# Changing a minibinder against a pyridoxamine 5'-phosphate oxidase domain protein

The target is a pyridoxamine 5'-phosphate oxidase N-terminal domain-containing protein from a Gammaproteobacteria bacterium.

Target sequence: MAKRFNSEEERDLFLKEPRIASLMYWGAEPAPIGVPVWFEWDGKTVRMFAFRTTPKINHMKKNPNISVLAHNRIGEPEGWVAFDGIVRISDISVNEWRPFLDRVVPKYWDLSDPVYAEEIESWRAIPESFVWLDLNPVSIRSGGA

Starting binder: NEEERERFQERIAEARRQYEEAAKRAKRQGASPRANRRLRRLERILETLEELIREEKYKADSMDRALAYFAQQLAELEELLA

Folding the sequences together gives this model.
């Protein structure tokens, strides 16, 4: 069976494309919980962020085992990458936050739209509203057609 | 220190009251999508500040900056509601 990604370089190029990933974590109920998430993969760490006060932060503090799945958009050749491991939750420094937003937000929002422009300005103003969700994967799985 | 923390607690409580008054006004007059986005933004800021003060995880400069930003955003919302 031919591999979907013939090298780490090919996989990493796939992950650089704008993709909404699925974050899987454990809540109070037996079934796992999945939510959409934005991410950046730098070759070692999947970096995500969330509002500090969302309920998933407390759930992940209690059980930090997560998986993050990025897959093809409809109409693209089939491909996916999954990252499994332990999430680290940490405070955001201004020095890290603003460059991260500059790299990541344009993948997902058209900032010529004033609705999105106003929202991103509010995010830039108060990094304290957010926390990092960082994953150094214990396992990286992949596949596709 | 404790005096500084109590002063921030008072400022956050006042900000919460101002938010609640603005939210009631917006509901009565059927606020625009833009006004509703600002209300959600204000509420998220308050929830952040309330959590940081409760957990004693704050820096005075950060609290001052966030409260100043809140006041600015509230003033802009009140203009939209006027």
């Amino acid at each position: 069976m031919a591999k979907r990604f013939n090298s780490e370089e090919e996989r990493d190029l796939f992950l650089k494309e704008p993709r909404i990933a699925s974050l899987m974590y454990w809540g109070a109920e037996p079934a796992p919980i999945g939510v959409p998430v934005w991410f950046e993969w730098d070759g070692k760490t999947v970096r995500m962020f969330a509002f500090r006060t969302t309920p998933k932060i407390n759930h992940m503090k209690k059980n930090p085992n997560i998986s993050v799945l990025a897959h093809n958009r409809i109409g693209e050749p089939e491909g996916w990458v999954a990252f499994d491991g332990i999430v680290r939750i940490s405070d955001i420094s201004v020095n890290e936050w603003r460059p991260f937003l500059d790299r990541v937000v344009p993948k997902y929002w058209d900032l010529s739209d004033p609705v999105y422009a106003e929202e991103i300005e509010s995010w830039r103003a108060i990094p304290e509203s957010f926390v990092w969700l960082d994953l150094n994967p214990v396992s990286i799985r992949s596949g596709g057609a | 220190n404790e005096e500084e923390r109590e002063r921030f607690q008072e400022r956050i409580a006042e900000a919460r009251r101002q938010y609640e008054e603005a939210a009631k006004r917006a509901k009565r007059q059927g606020a625009s999508p833009r006004a509703n986005r600002r209300l959600r933004r204000l509420e998220r800021i308050l929830e952040t500040l309330e959590e940081l003060i409760r957990e004693e995880k704050y820096k005075a400069d950060s609290m001052d900056r966030a409260l100043a930003y809140f006041a600015q955003q509230l003033a802009e919302l009140e203009e939209l509601l006027a």

All structures and effects on binding here are a prediction model's presumably sensible guesses, not measurements.

## Round 1: E51Y

Problem: Glu51, in binder helix 2, rests against target Arg52 and Thr53. What does E51Y do?

Solution: Predicted affinity rises, and this variant becomes the parent sequence. Tyr51 touches the same residues, and its ring probably offers them a broader surface.

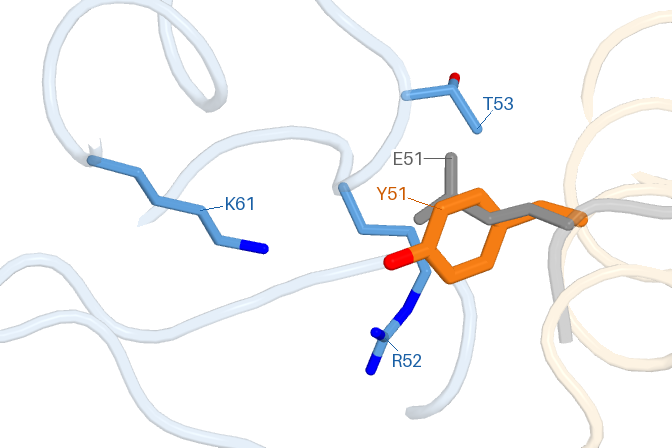
E51Y beside target Arg52, Thr53 and Lys61, with the old side chain gray, the new orange and the target blue. Here and below, any dashes link polar atoms that lie close in one sampled model; some don't hold up in repeat predictions, and the text doesn't count them.

## Round 2: R44I, S62T, E76K

Problem: Binder Arg44 (helix 2) contacts target Phe51 and Glu119. In helix 3, Ser62 hydrogen-bonds to target Glu128, while Glu76 has no lasting partner. How do R44I, S62T and E76K fare?

Solution: Predicted affinity holds level, and the parent sequence stays. Ile44 and Thr62 still touch target Phe51 and Glu128 respectively. Their lost polar bonds may be offset by new ones from binder Arg41 and Glu47.

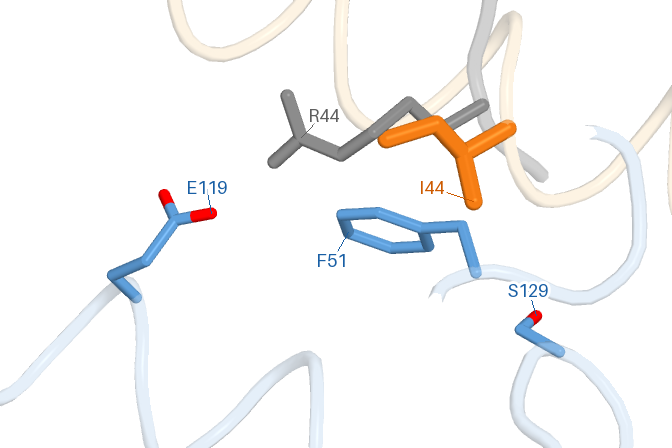
R44I near target Phe51, Glu119 and Ser129.

## Round 3: Y51D, L52E, Y69W

Problem: In binder helix 2, Tyr51 touches target Arg52 and Thr53, and Leu52 touches target Arg52 and Glu128. Tyr69 (helix 3) covers target Ser122, Ala125 and Ile126. What follows from Y51D, L52E and Y69W?

Solution: The variant is predicted to bind far more weakly and is dropped. It cannot be placed reliably on the target, so contacts cannot single out a cause.

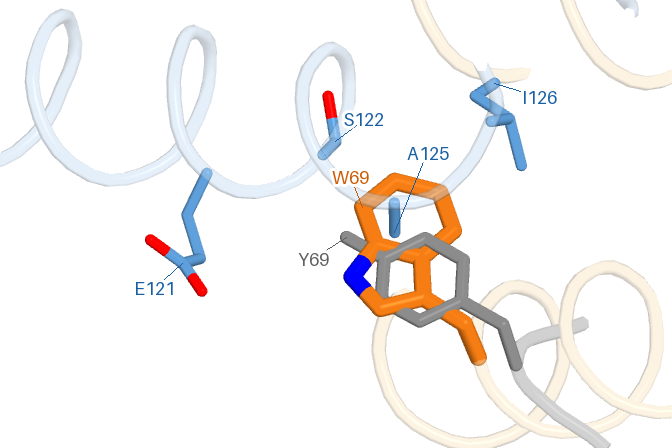
Y69W near target Ser122, Ala125 and Ile126.

## Round 4: Q9A, S62E, L80E

Problem: Binder Ser62 bonds to target Glu128, while Gln9 (helix 1) and Leu80 (helix 3) lack regular target partners. What about Q9A, S62E and L80E?

Solution: Predicted binding is about the same, and the changes are not kept. Glu62 sits against target Glu128 despite their shared charge, which suggests a tolerant position.

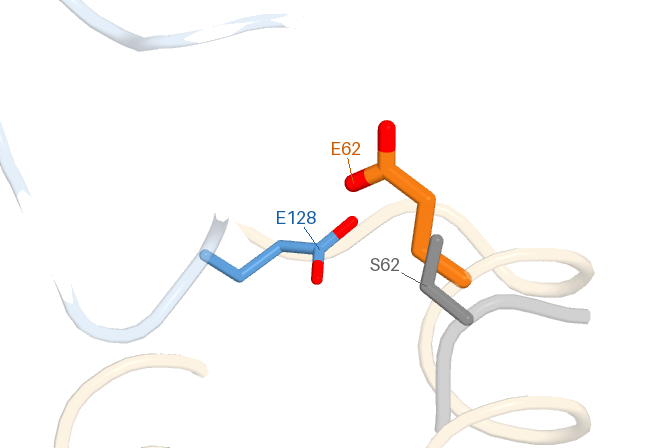
S62E beside target Glu128.

## Round 5: A66L

Problem: Ala66, in binder helix 3, just grazes target Ile126. What does A66L do?

Solution: Predicted affinity hardly moves, so the parent sequence stands. Leu66 reaches target Ile126 and Glu128, but binder Ile45 and Leu52 lose some packing, perhaps cancelling the gain.

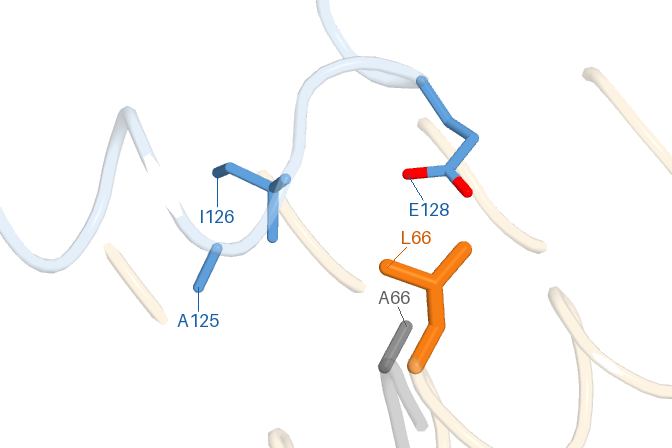
A66L near target Ala125, Ile126 and Glu128.

## Round 6: R34Q

Problem: Arg34, in binder helix 2, forms a salt bridge with target Glu118. How does R34Q fare?

Solution: The variant is predicted to bind about as tightly and is not kept. Gln34 loses the contact, but binder Arg38 still pairs with that glutamate and may suffice.

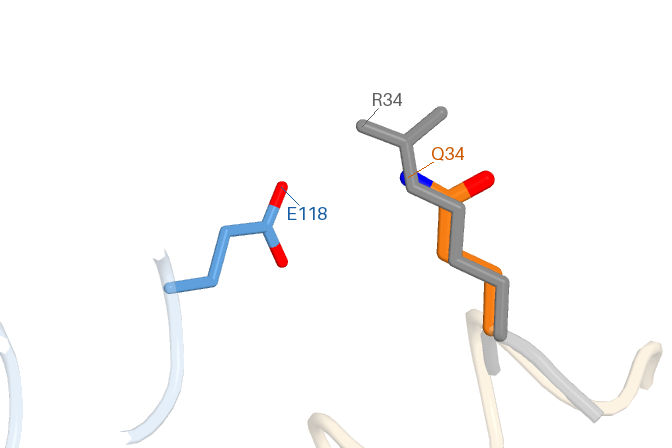
R34Q beside target Glu118.

## Round 7: R65P

Problem: Arg65, in binder helix 3, hydrogen-bonds to the backbone of target Ala125 and pairs with target Glu128. What follows from R65P?

Solution: Predicted affinity falls, so Arg65 stays. Proline makes neither bond and, lacking a backbone amide hydrogen, may also disturb the helix.

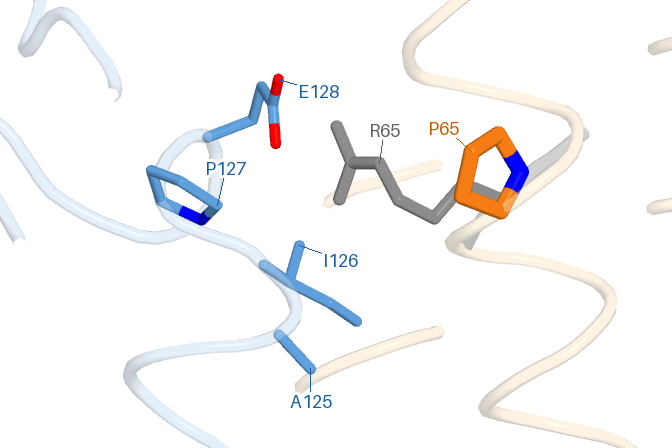
R65P near target Ala125, Ile126, Pro127 and Glu128.

## Round 8: Y69S

Problem: Binder Tyr69 lies across target Ser122, Ala125 and Ile126. What does Y69S do?

Solution: The binder is predicted to bind more weakly, and the change is dropped. Ser69 reaches only target Ile126 and is probably too small to cover this patch.

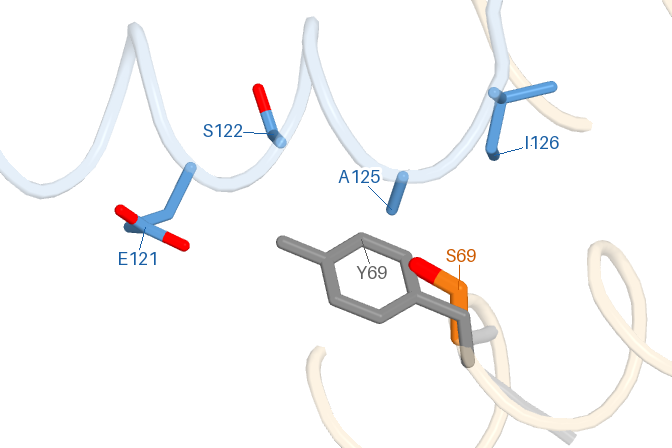
Y69S near target Ser122, Ala125 and Ile126.

## Round 9: R38N

Problem: Arg38, in binder helix 2, makes a salt bridge to target Glu118. What about R38N?

Solution: Predicted affinity is essentially unchanged, and the parent sequence stays. Asn38 finds no stable partner, again suggesting that one bridge to this glutamate can be spared.

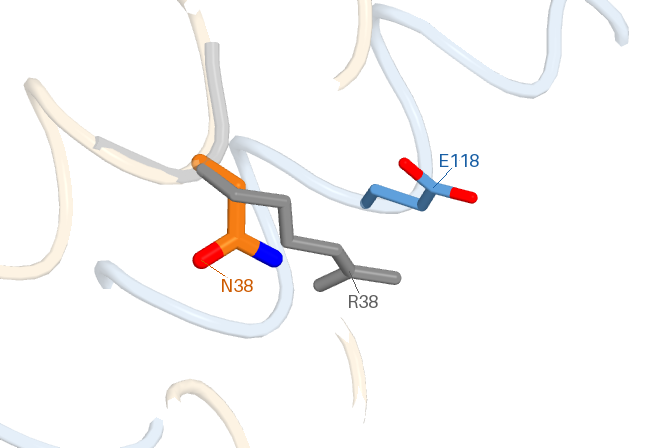
R38N beside target Glu118.

## Round 10: R37Y, R38L, T48V

Problem: Along binder helix 2, Arg37 touches target Val115, Arg38 pairs with target Glu118, and Thr48 meets target Glu128 and hydrogen-bonds to Ser129. How do R37Y, R38L and T48V fare?

Solution: Predicted affinity falls, and none is kept. Tyr37 bonds to target Glu119, Leu38 skims target Glu118, and Val48 preserves threonine's packing without its hydrogen bond. That missing bond is a plausible cause, though untested alone.

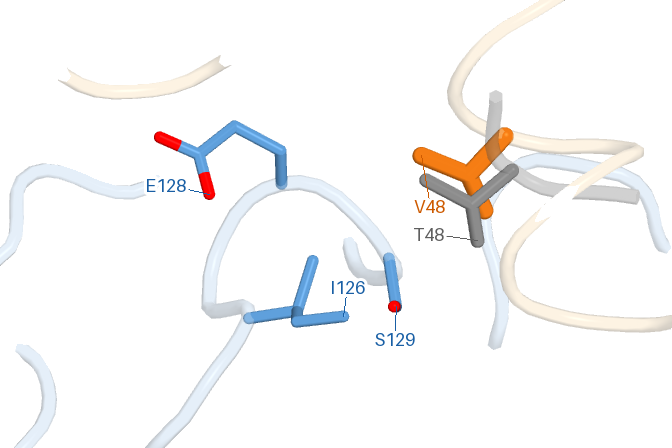
T48V near target Ile126, Glu128 and Ser129.

## Round 11: L52D

Problem: Binder Leu52 leans on target Arg52 and Glu128. What does L52D do?

Solution: Predicted affinity falls steeply, so leucine stays. No dependable bound arrangement emerges. Aspartate probably removes nonpolar packing and repels target Glu128, as Glu52 may in round 3.

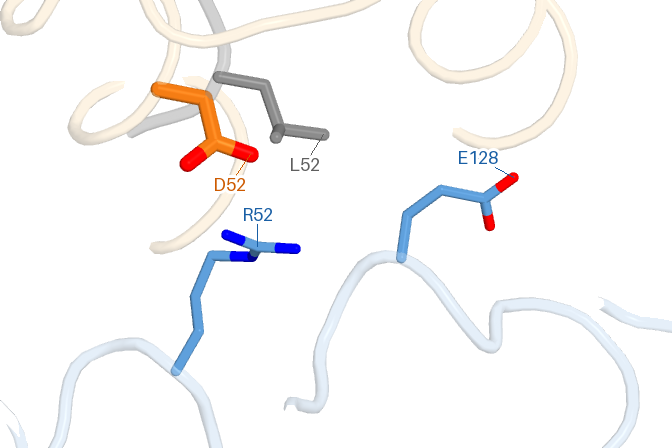
L52D near target Arg52 and Glu128.

## Round 12: R37E, I45V, E47Y

Problem: In binder helix 2, Arg37 touches target Val115, Ile45 meets target Ile126, and Glu47 brushes target Thr53. What follows from R37E, I45V and E47Y?

Solution: This combination is predicted to bind more weakly and is discarded. Glu37 sits near negatively charged target Glu119, Val45 scarcely reaches target Ile126, and Tyr47 has no lasting contact. Repulsion and looser packing may both contribute.

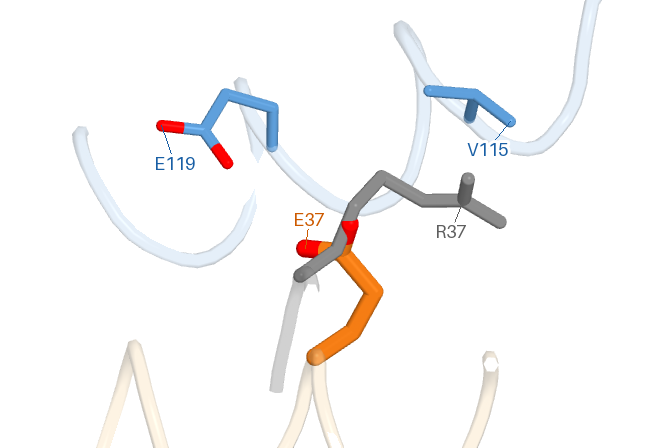
R37E near target Val115 and Glu119.

## Round 13: R41H, R44F, Y69K

Problem: Binder Arg41 and Arg44 (helix 2) both pair with target Glu119 and touch target Ser122 and Phe51 respectively. Binder Tyr69 covers target Ser122, Ala125 and Ile126. What about R41H, R44F and Y69K?

Solution: Predicted affinity falls sharply, and the parent sequence stands. The new side chains keep similar neighbors, but both salt bridges vanish and the binder shifts position. Lost charge pairing and the missing tyrosine ring could each matter.

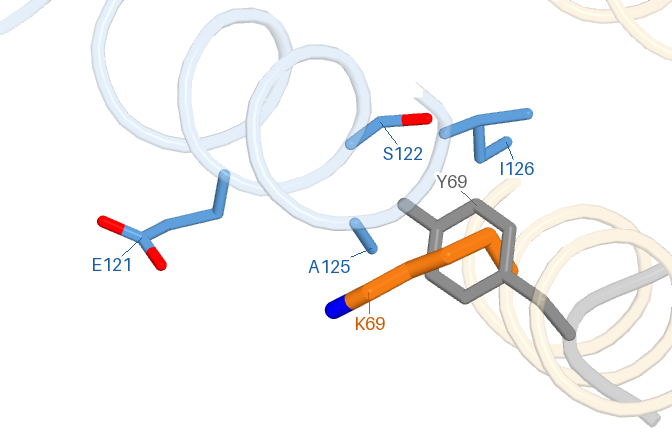
Y69K near target Glu121, Ser122, Ala125 and Ile126.

## Round 14: R37N

Problem: Binder Arg37 rests on target Val115. What does R37N do?

Solution: Little happens to predicted affinity, and the change is not kept. Asn37 only grazes that valine, while binder Arg40 and Arg41 gain bridges to target Glu119 and Glu118 respectively, possibly compensating.

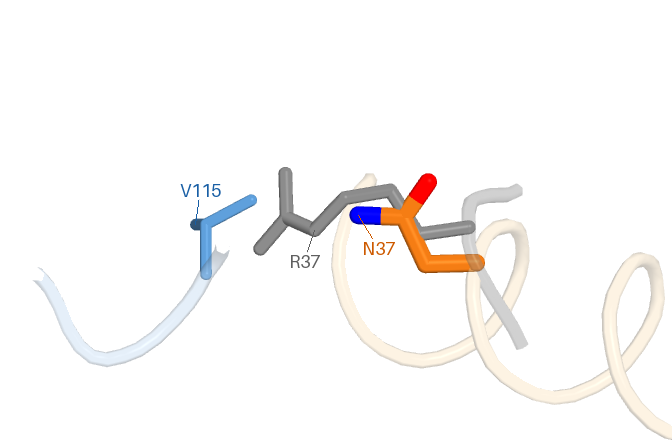
R37N beside target Val115.

## Round 15: R44E

Problem: Binder Arg44 lies against target Phe51 and pairs with target Glu119. How does R44E fare?

Solution: The variant is predicted to bind more weakly and is dropped. Glu44 still meets the phenylalanine, but neither it nor binder Arg41 pairs with target Glu119, and binder Thr48 loses its hydrogen bond. Since round 2 tolerates isoleucine, the added negative charge is the likely problem.

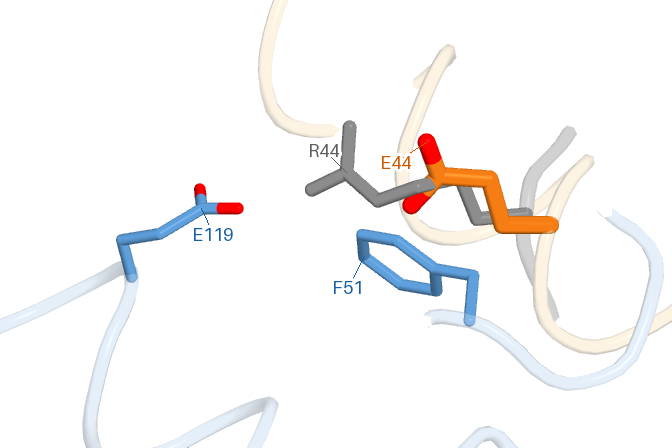
R44E near target Phe51 and Glu119.

## Round 16: R38L, R44I, A66L

Problem: Binder Arg38 pairs with target Glu118, Arg44 contacts target Phe51 and Glu119, and Ala66 grazes target Ile126. What follows from R38L, R44I and A66L?

Solution: The variant is predicted to bind more tightly and becomes the parent sequence. Leu38 skims target Glu118, Ile44 meets target Phe51, and Leu66 covers target Ile126 and Glu128. Binder Arg41 gains bonds to target Glu118 and Ser122, and binder Glu47 to target Thr53, though some packing is lost elsewhere. No earlier variant with any of these changes raises predicted affinity, so they may act together.

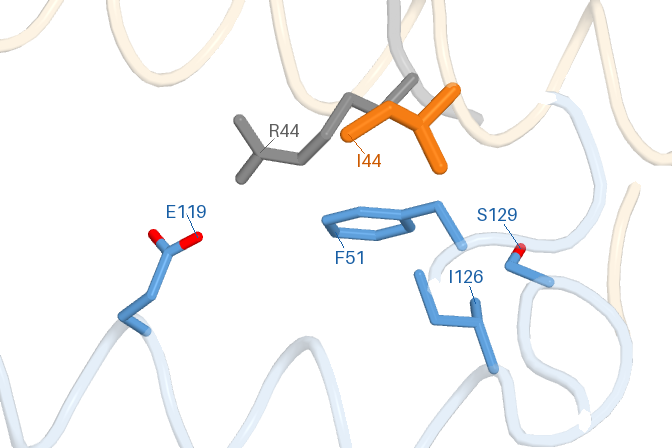
R44I near target Phe51, Glu119, Ile126 and Ser129.

## Round 17: L38V, L66K, Y69N

Problem: Binder Leu38 skims target Glu118, Leu66 meets target Ile126 and Glu128, and Tyr69 covers target Ser122, Ala125 and Ile126. How do L38V, L66K and Y69N fare?

Solution: Predicted affinity falls greatly, and the changes are discarded. The binder's placement becomes uncertain. Surrounding target Ile126 with polar side chains may be responsible, but no change is isolated.

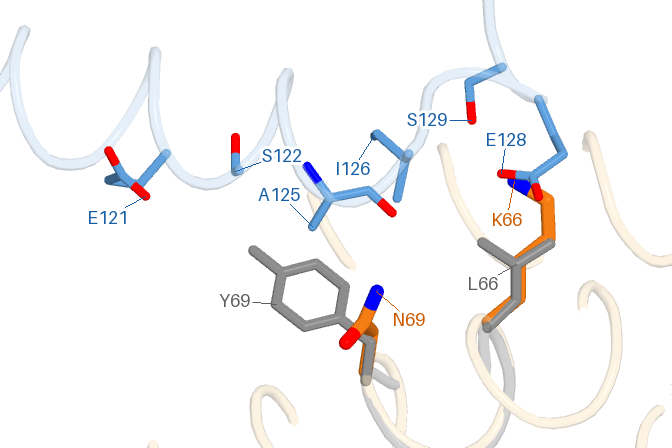
L66K and Y69N overlaid on the parent's pose, near target Ser122, Ala125, Ile126 and Glu128.

## The resulting design

The best design overall comes from round 16 and carries R38L, R44I, E51Y and A66L.

Final binder: NEEERERFQERIAEARRQYEEAAKRAKRQGASPRANRLLRRLEIILETLEYLIREEKYKADSMDRLLAYFAQQLAELEELLA

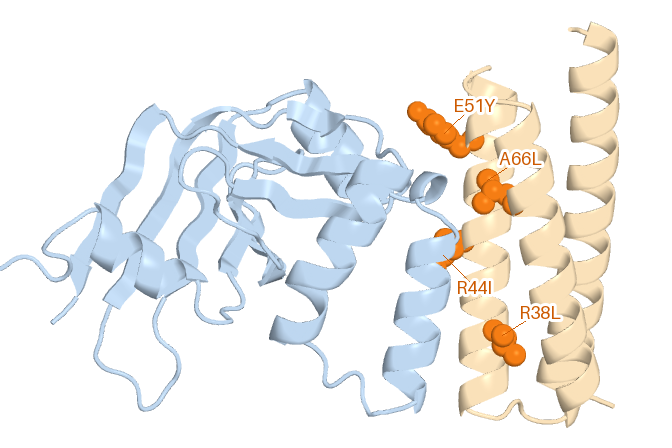
The final complex, with the target pale blue, the binder pale orange and the changed side chains as orange spheres.

## What this target wants

The predictions favor bulky nonpolar or aromatic binder side chains on the target's packing surfaces: Tyr69 and Leu66 around target Ile126, Ile44 on target Phe51, Tyr51 along target Arg52, and Leu52 against target Glu128.

They also favor binder Arg65 bonding to target Ala125 and Glu128. Less certainly, they support binder Arg41 facing target Glu118 and Glu119, and the hydroxyl of binder Thr48 reaching target Ser129. Binder positions 34, 37 and 38 each tolerate a neutral polar residue.

The predictions disfavor acids at binder positions 44 and especially 52, proline at 65, and serine at 69. An acid at 37 and lysine at 66 are also suspect, although each appears only alongside other changes.